Biochemist: A helical glutamate, met by a nanobody's lysine, tyrosine and several aliphatic side chains, marks this site on a DUF3108 domain-containing protein from Siphonobacter.

The target: MIAMKTFTSLKFTLVFFCSLFVHSVLARQQPNWYSGKVELQSGEWLTGELHFNTDLGLLEFSMDGVTNVLSAQKVASFYYYDEEANRMRTFIVESFAHRDRMVPTFFEVLVDGRIRLLGREQVLKVPFHDEKQKKNVYYFQHPNGQIVKYKGRLRQIYKTLPNQQDEVSFFVNRVKWYRYDEEKPIVELFRYCNSLSE

The starting nanobody: QVQLVESGGGLVQAGGTLKLSCAASGSISSLNLMAWYRQAPGKQRELVASILRNDFILYADSVKGRFTISKDNAENTLYLRMNSLKPEDTAVYYCKAIQTVRGEIVNYWGQGTQVTVSS

Predicted starting complex, target first:
């Protein structure tokens, strides 16, 4: 039995099935599509409805009832307002090394500034016996544009702020539960570092 | 160029209060960060308190609750009010500022002022 038919969905199914049937008909057009803008590599801007497929690394774009699929090769950037998270979400495309090839890759901009914190969502596992796993991969974009995986080491930051190591370490030591594998502490660190230079 | 001049140090008994000042030669409202450091004899210089342009403040754990950093943009002066002073607070206290000028980060330091806390 595949995890998709598991414990909660089966027992849920009787009561949930009747409720879901009514709600799914009404919410069939309930989308994870958002109004936004796309900048093509050509420099052209498009306005429409966006759906970012993180599993495939593709941007679906709809305008005037026509849906197109845009790969990272054709897109320079896009942004939309995420009504569920109540925030703007901004994505850029940069070439990045995957194994042995440079590939145009979508990155979310989590912190903008002299140094950027970028993120990519990893594929979430289909539900099975274990608890959920939330896997975000963070990247550090240097002032010169170079992107490297952020491994949570302050030395990566010190390379761009070599004379401010005391201020950076002071901030980190004051956040007693700093976890460089958790987004909020990393966002706060990058915001602090940018405040030192902007 | 920003010049920083500290004052207000001196000798005080444990439990006493001092207020340090750091006068800047120019506007402090444009500085990215101002901070107080201290260096005790035979020890490395350590950050005590800092304040960002947007008034975000941090304190070393050893002084939190006893020291207060503040600035006066009109007088271009940074302050450190030190209450409940202890002998281990004895050090030379330095003012620091950080400014970004045309994309370059510049550090400014004062000459320091001596604080001595007697038992």
């Amino acid at each position: 039995m595949i995890a998709m038919k598991t414990f909660t969905s089966l027992k849920f199914t009787l009561v949930f099935f009747c409720s879901l049937f009514v709600h799914s008909v009404l919410a069939r057009q309930q989308p994870n599509w958002y109004s936004g803008k796309v900048e093509l590599q050509s420099g052209e801007w498009l306005t429409g409805e966006l759906h970012f497929n993180t599993d495939l690394g593709l941007l679906e774009f709809s305008m005037d009832g026509v849906t197109n699929v845009l790969s990272a090769q054709k897109v320079a950037s896009f942004y939309y307002y995420d009504e569920e998270a109540n925030r703007m979400r901004t994505f850029i495309v940069e070439s990045f090394a995957h194994r042995d090839r440079m590939v145009p890759t979508f990155f979310e901009v989590l912190v903008d500034g002299r140094i950027r914190l970028l993120g990519r969502e990893q594929v979430l596992k289909v539900p099975f016996h274990d608890e959920k796993q939330k896997k975000n991969v963070y990247y550090f974009q240097h002032p010169n544009g170079q992107i490297v995986k952020y491994k949570g080491r302050l030395r990566q930051i010190y390379k761009t702020l070599p004379n401010q190591q005391d201020e950076v370490s002071f901030f980190v030591n004051r956040v007693k539960w700093y976890r460089y594998d958790e987004e909020k502490p990393i966002v706060e660190l990058f915001r602090y570092c940018n405040s030192l230079s902007e | 160029q920003v010049q920083l001049v500290e004052s207000g140090g001196g000798l005080v008994q444990a439990g006493g209060t001092l207020k340090l000042s750091c006068a800047a030669s120019g506007s402090i409202s444009s500085l990215n960060l101002m901070a107080w450091y201290r260096q005790a004899p035979g020890k490395q210089r350590e950050l005590v308190a800092s304040i960002l342009r947007n008034d975000f403040i941090l304190y070393a754990d050893s002084v939190k609750g006893r020291f207060t950093i503040s600035k006066d943009n009109a007088e271009n002066t940074l302050y450190l009010r030190m209450n409940s002073l202890k002998p281990e607070d004895t050090a030379v206290y330095y003012c620091k500022a950080i400014q970004t000028v045309r994309g370059e980060i510049v550090n400014y330091w004062g000459q320091g002022t001596q604080v001595t806390v007697s038992s």

How do they meet?

Structural biologist: All structures and outcomes here are computed, not measured. Numbering is sequential along each chain, with no antibody scheme. The glutamate is target E167, which pairs with binder K96 and Y37. The binder's CDR2 covers target F170, F171 and Y192, while CDR1 and CDR3 reach the target's C-terminus, S195 to E198.

Biochemist: With the start as the current lead, what does the binder mutation T100S do in CDR3?

Structural biologist: Predicted affinity holds about level, so T100 stays. Both residues touch target S197 and hydrogen-bond to its backbone, suggesting that threonine's methyl adds little.

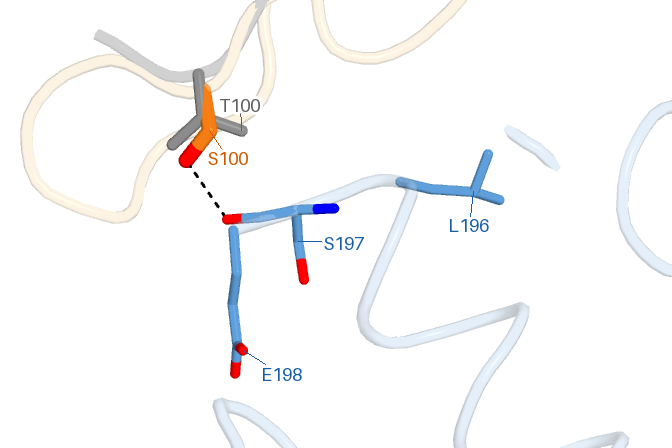
T100S, with the old side chain gray, the new one orange, and target L196, S197 and E198 blue. In every panel, a dashed line is a polar contact in that particular model; some don't hold up in repeat predictions, and the text doesn't count them.

Biochemist: What about L33R in CDR1 with N107D in CDR3?

Structural biologist: Predicted affinity falls sharply. L33 lay against target E167 and L196, and N107 hydrogen-bonded to target Q164. The mutant cannot be placed reliably, and either new charge could be responsible.

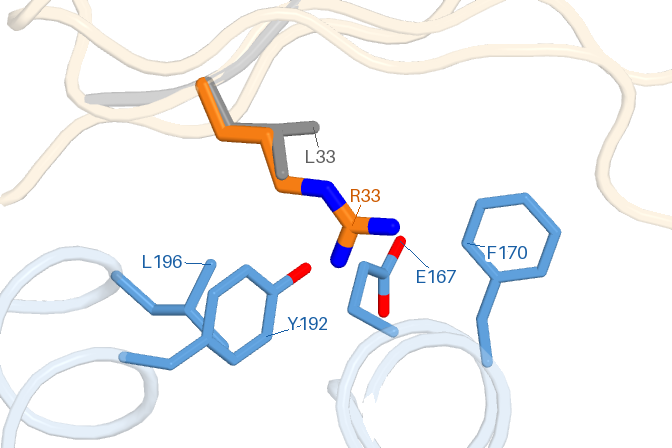
L33R overlaid on the earlier pose, with target E167, F170, Y192 and L196.

Biochemist: And K96R, in CDR3?

Structural biologist: A large predicted loss. K96 formed a salt bridge with target E167, and with arginine no dependable arrangement emerges. The charge is unchanged, so the longer side chain and its broad guanidinium group may not fit.

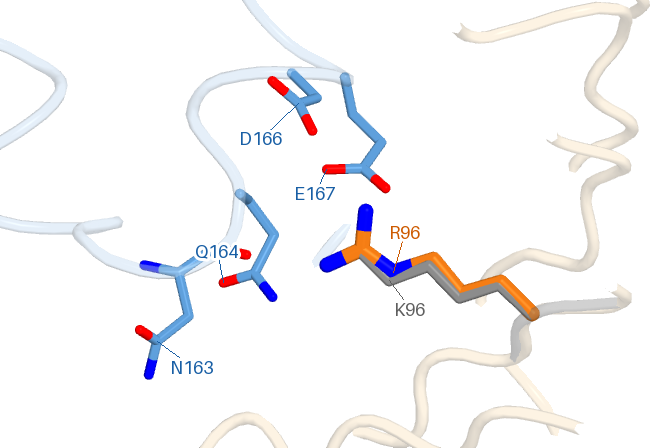
K96R overlaid on the earlier pose, with target N163, Q164, D166 and E167.

Biochemist: How do L52W and Y59H fare together in CDR2?

Structural biologist: The mutant is predicted to bind far worse, and its position is uncertain. L52 rested against target Y192, while Y59 hydrogen-bonded to target R174 through its own backbone. Tryptophan may crowd the interface, but neither mutation is isolated.

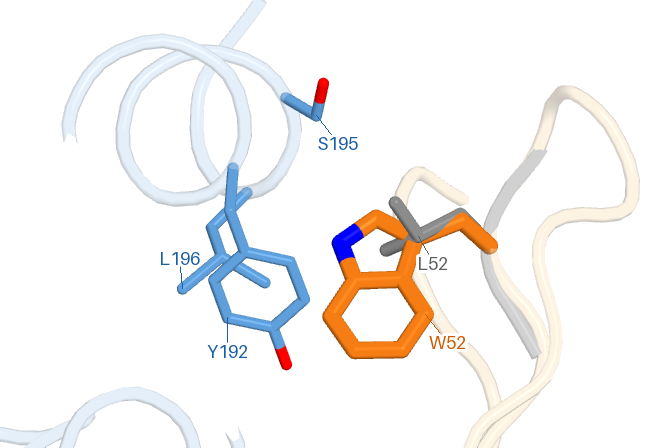
L52W overlaid on the earlier pose, with target Y192, S195 and L196.

Biochemist: What does N32P do in CDR1?

Structural biologist: Predicted affinity falls steeply. N32 touched target L196 and hydrogen-bonded to the backbone of S195 and E198. Proline cannot donate hydrogen bonds and restricts the loop, either of which could explain why no convincing complex appears.

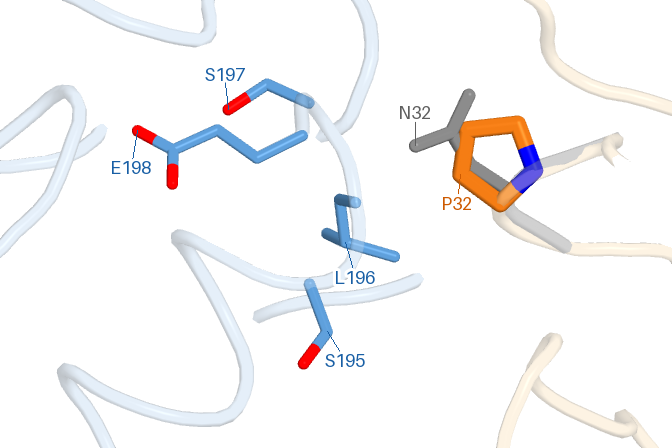
N32P overlaid on the earlier pose, with target S195 through E198.

Biochemist: And L33G with N107D?

Structural biologist: Another large predicted loss, with no reliable placement. Glycine removes the side chain that met target E167 and L196, and aspartate replaces the amide bonded to target Q164. Since N107D also accompanied L33R, it could underlie both results.

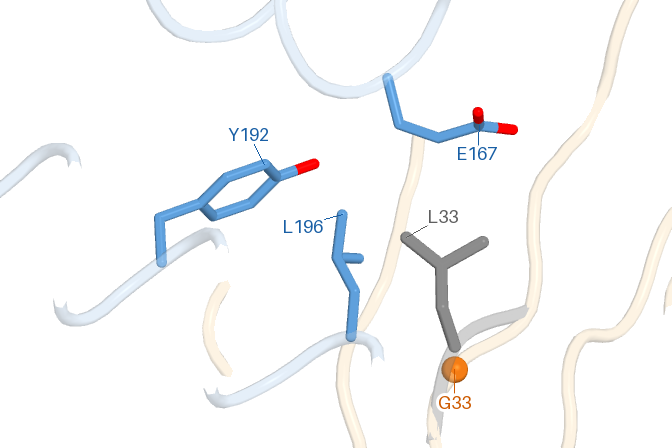
L33G overlaid on the earlier pose, with target E167, Y192 and L196.

Biochemist: What about Y59V with T100H?

Structural biologist: There is little predicted change, and neither is kept. H100 retains threonine's hydrogen bond to the target S197 backbone. V59 loses the backbone bond to target R174 and only grazes it and F170, so that bond seems dispensable here.

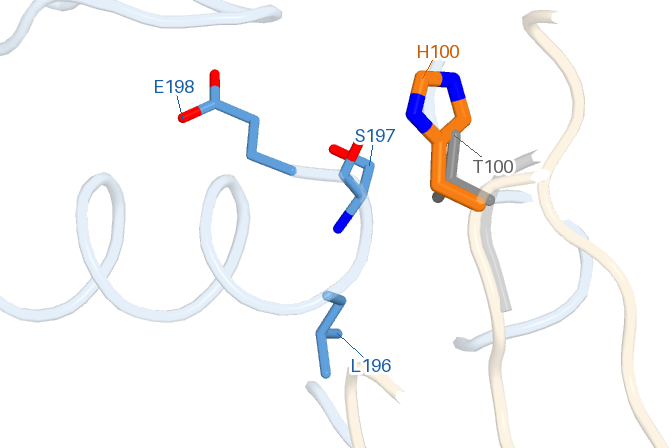
T100H with target L196, S197 and E198.

Biochemist: And L31F, in CDR1?

Structural biologist: Predicted affinity rises, and this mutant becomes the current lead. Neither leucine nor phenylalanine touches the target steadily, so contacts do not explain it. An effect on the loop carrying binder N32 and L33 is one possibility.

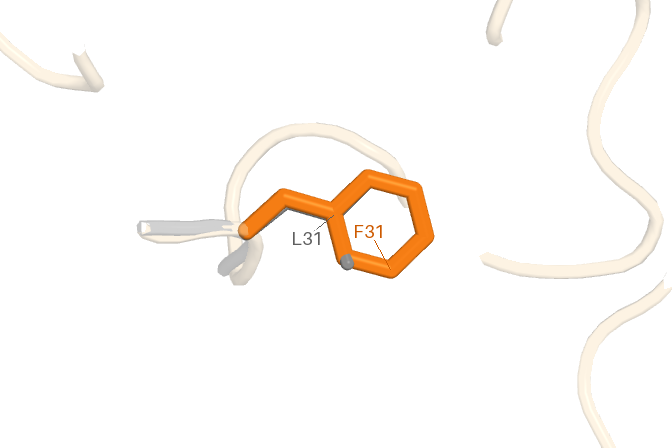
L31F, with no target residue close enough to draw.

Biochemist: On that background, what does L33I do?

Structural biologist: It is predicted to bind far worse. Leucine fitted against target E167 and L196, whereas its isomer leaves the complex unresolved. Both are hydrophobic, so I suspect that branching next to the backbone is the trouble.

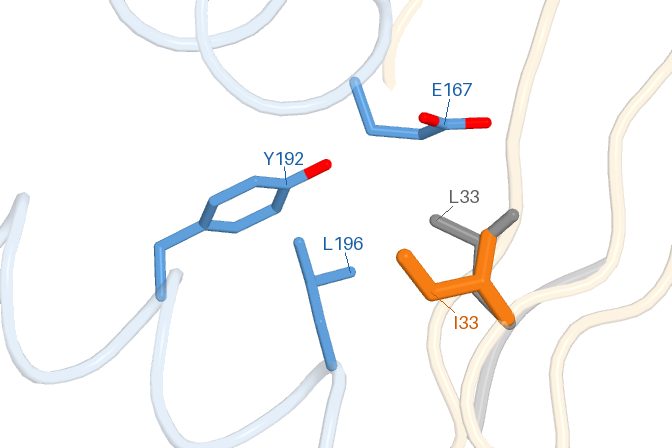
L33I overlaid on the earlier pose, with target E167, Y192 and L196.

Biochemist: How about R53S with Y59M, both in CDR2?

Structural biologist: Predicted affinity falls a long way, with no trustworthy placement. R53 hydrogen-bonded to the target E198 backbone, and Y59's backbone to target R174. Serine may lack the reach and charge to suit that acidic terminus, though methionine could also contribute.

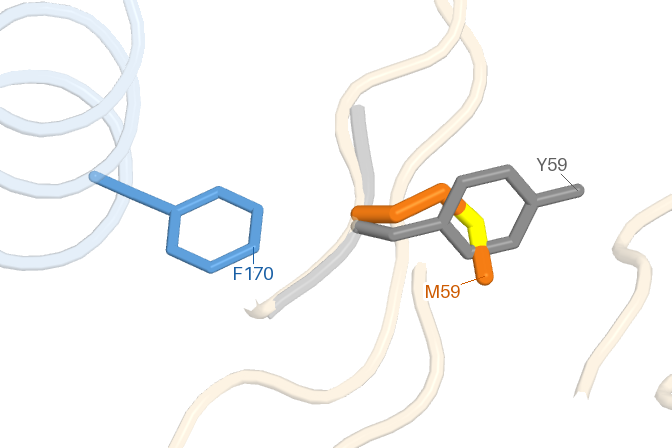
Y59M overlaid on the earlier pose, with target F170.

Biochemist: And L52M with the CDR3 mutation I98Q?

Structural biologist: The pair brings a large predicted loss. L52 contacted target Y192, and I98 lay against target Q164 and E167. Added flexibility or polarity might loosen that packing, but the mutant's geometry is too uncertain to say.

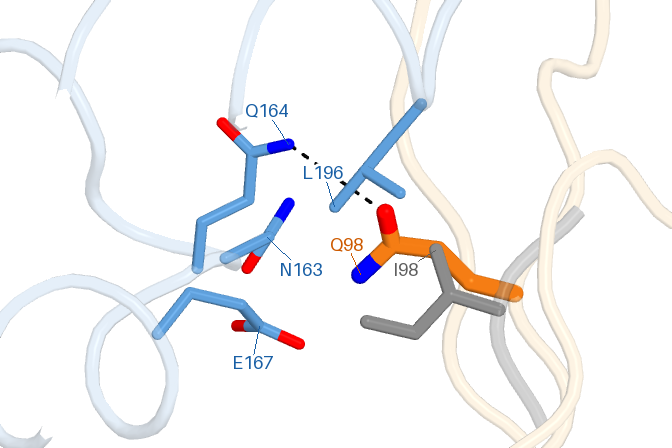
I98Q with target N163, Q164, E167 and L196.

Biochemist: What happens with F56L in CDR2?

Structural biologist: Predicted binding is about the same, so F56 remains. Its ring rested on target F171, while leucine only brushes F171 and Y192. Binder N32 also loses contact with target S197. The ring appears not to be essential.

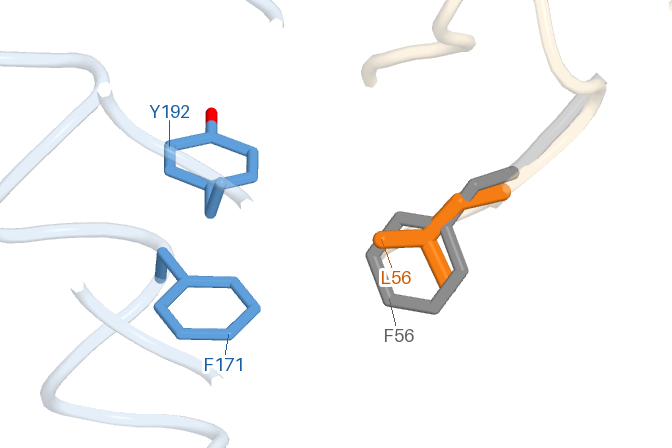
F56L with target F171 and Y192.

Biochemist: And L33F with L52N?

Structural biologist: Predicted affinity hardly moves, and the current lead stands. F33 keeps leucine's contacts with target E167 and L196, while N52 gives up target Y192 and merely skims S195. Binder N32 trades its bonds to the target backbone at S195 and E198 for one at L196. Binder N107 gains a bond to the target N163 backbone, and Y37 loses contact with target D166. These changes may cancel.

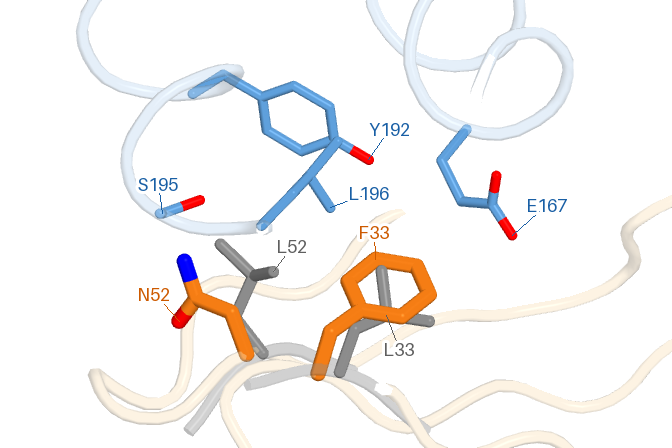
L33F and L52N with target E167, Y192, S195 and L196.

Biochemist: What does N107L do alone?

Structural biologist: It is predicted to bind much worse, with no settled orientation. Leucine is close to asparagine in size but cannot make its hydrogen bond to target Q164, suggesting that this position needs a polar partner for the target's amide.

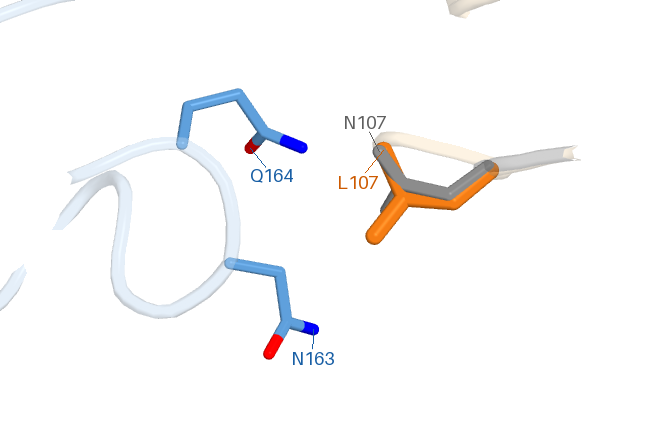
N107L overlaid on the earlier pose, with target N163 and Q164.

Biochemist: What about L33F with F56Y?

Structural biologist: A predicted gain, so both join L31F in the current lead. F33 still meets target E167 and L196, and Y56 reaches target Y192 as well as F171. Binder L52 adds contact with target S195, and N32 again shifts its hydrogen bonding to the target L196 backbone. The larger side chains may cover this hydrophobic patch more fully, but neither earns the credit alone.

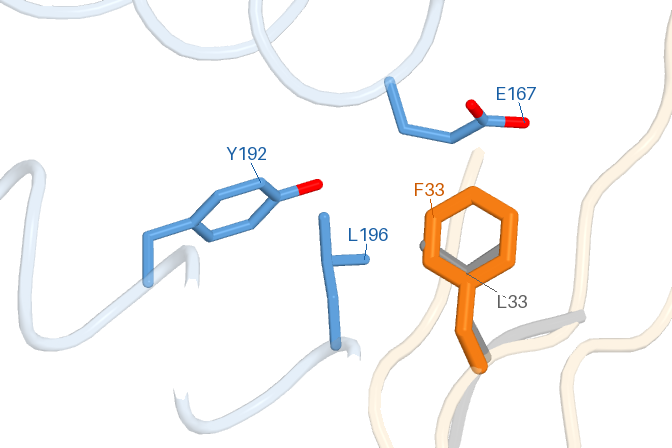
L33F with target E167, Y192 and L196.

Biochemist: And K96R with I105D, in CDR3?

Structural biologist: Predicted affinity falls heavily, and the binding arrangement becomes unclear. K96 paired with target E167, and I105 lay against target R114 and S197. K96R already caused a large predicted loss alone, so this says little about aspartate.

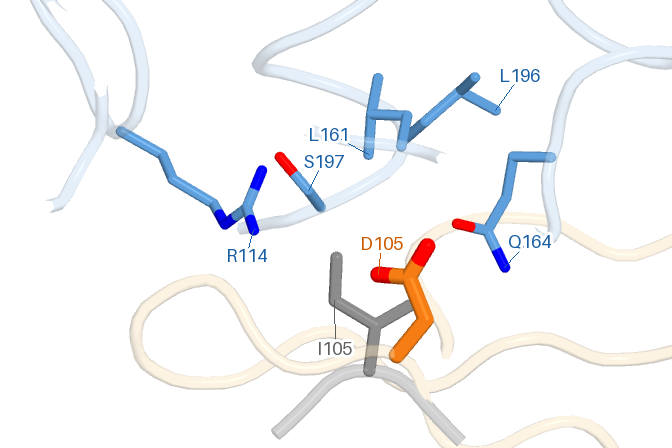
I105D overlaid on the earlier pose, with target R114, L161, Q164, L196 and S197.

Biochemist: What about T100Q?

Structural biologist: It is predicted to bind worse. Glutamine keeps the hydrogen bond to the target S197 backbone and adds packing there. However, binder N107 loses its bond to the target N163 backbone, and N32 switches from target L196 back to S195 and E198. Serine and histidine were tolerated on an earlier background, so the cost may lie in these indirect shifts.

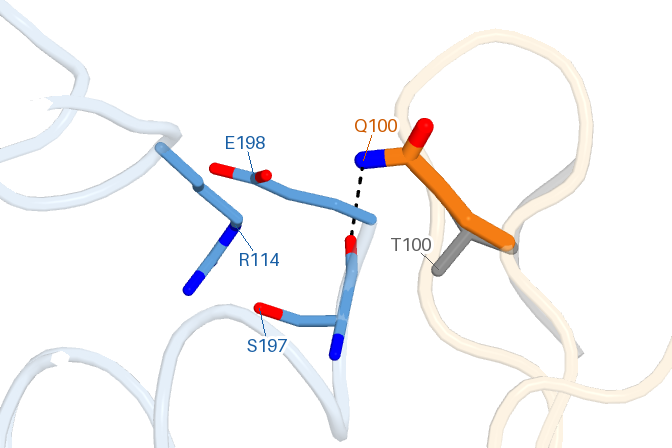
T100Q with target R114, S197 and E198.

Biochemist: Which design comes out best overall?

Structural biologist: The one carrying L31F, L33F and F56Y, which is predicted to bind better than the start and has a confidently modelled interface.

Its sequence: QVQLVESGGGLVQAGGTLKLSCAASGSISSFNFMAWYRQAPGKQRELVASILRNDYILYADSVKGRFTISKDNAENTLYLRMNSLKPEDTAVYYCKAIQTVRGEIVNYWGQGTQVTVSS

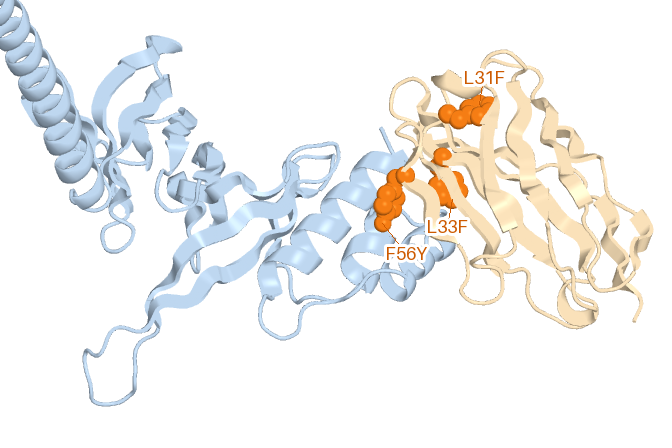
The final complex, target pale blue and binder pale orange, with the L31F, L33F and F56Y side chains as orange spheres.

Biochemist: So what does this target want from a binder?

Structural biologist: The predictions favor precise polar contacts beside a hydrophobic patch. On the binder, that means lysine at 96 and tyrosine at 37 for target E167, asparagine at 107 for Q164, and asparagine at 32, probably helped by arginine at 53, for the target's C-terminal backbone.

They also favor binder F33 and Y56 together, with L47, L52 and L58 covering the target's aromatic residues, and F31 despite its lack of steady contact. Positions 56 and 100 tolerate some variation, though not every substitution. The mutations to avoid are K96R, N32P, L33I, N107L and, less severely, T100Q. Around target E167, keeping charge or hydrophobicity is not enough to preserve predicted affinity, and side-chain shape appears to matter too.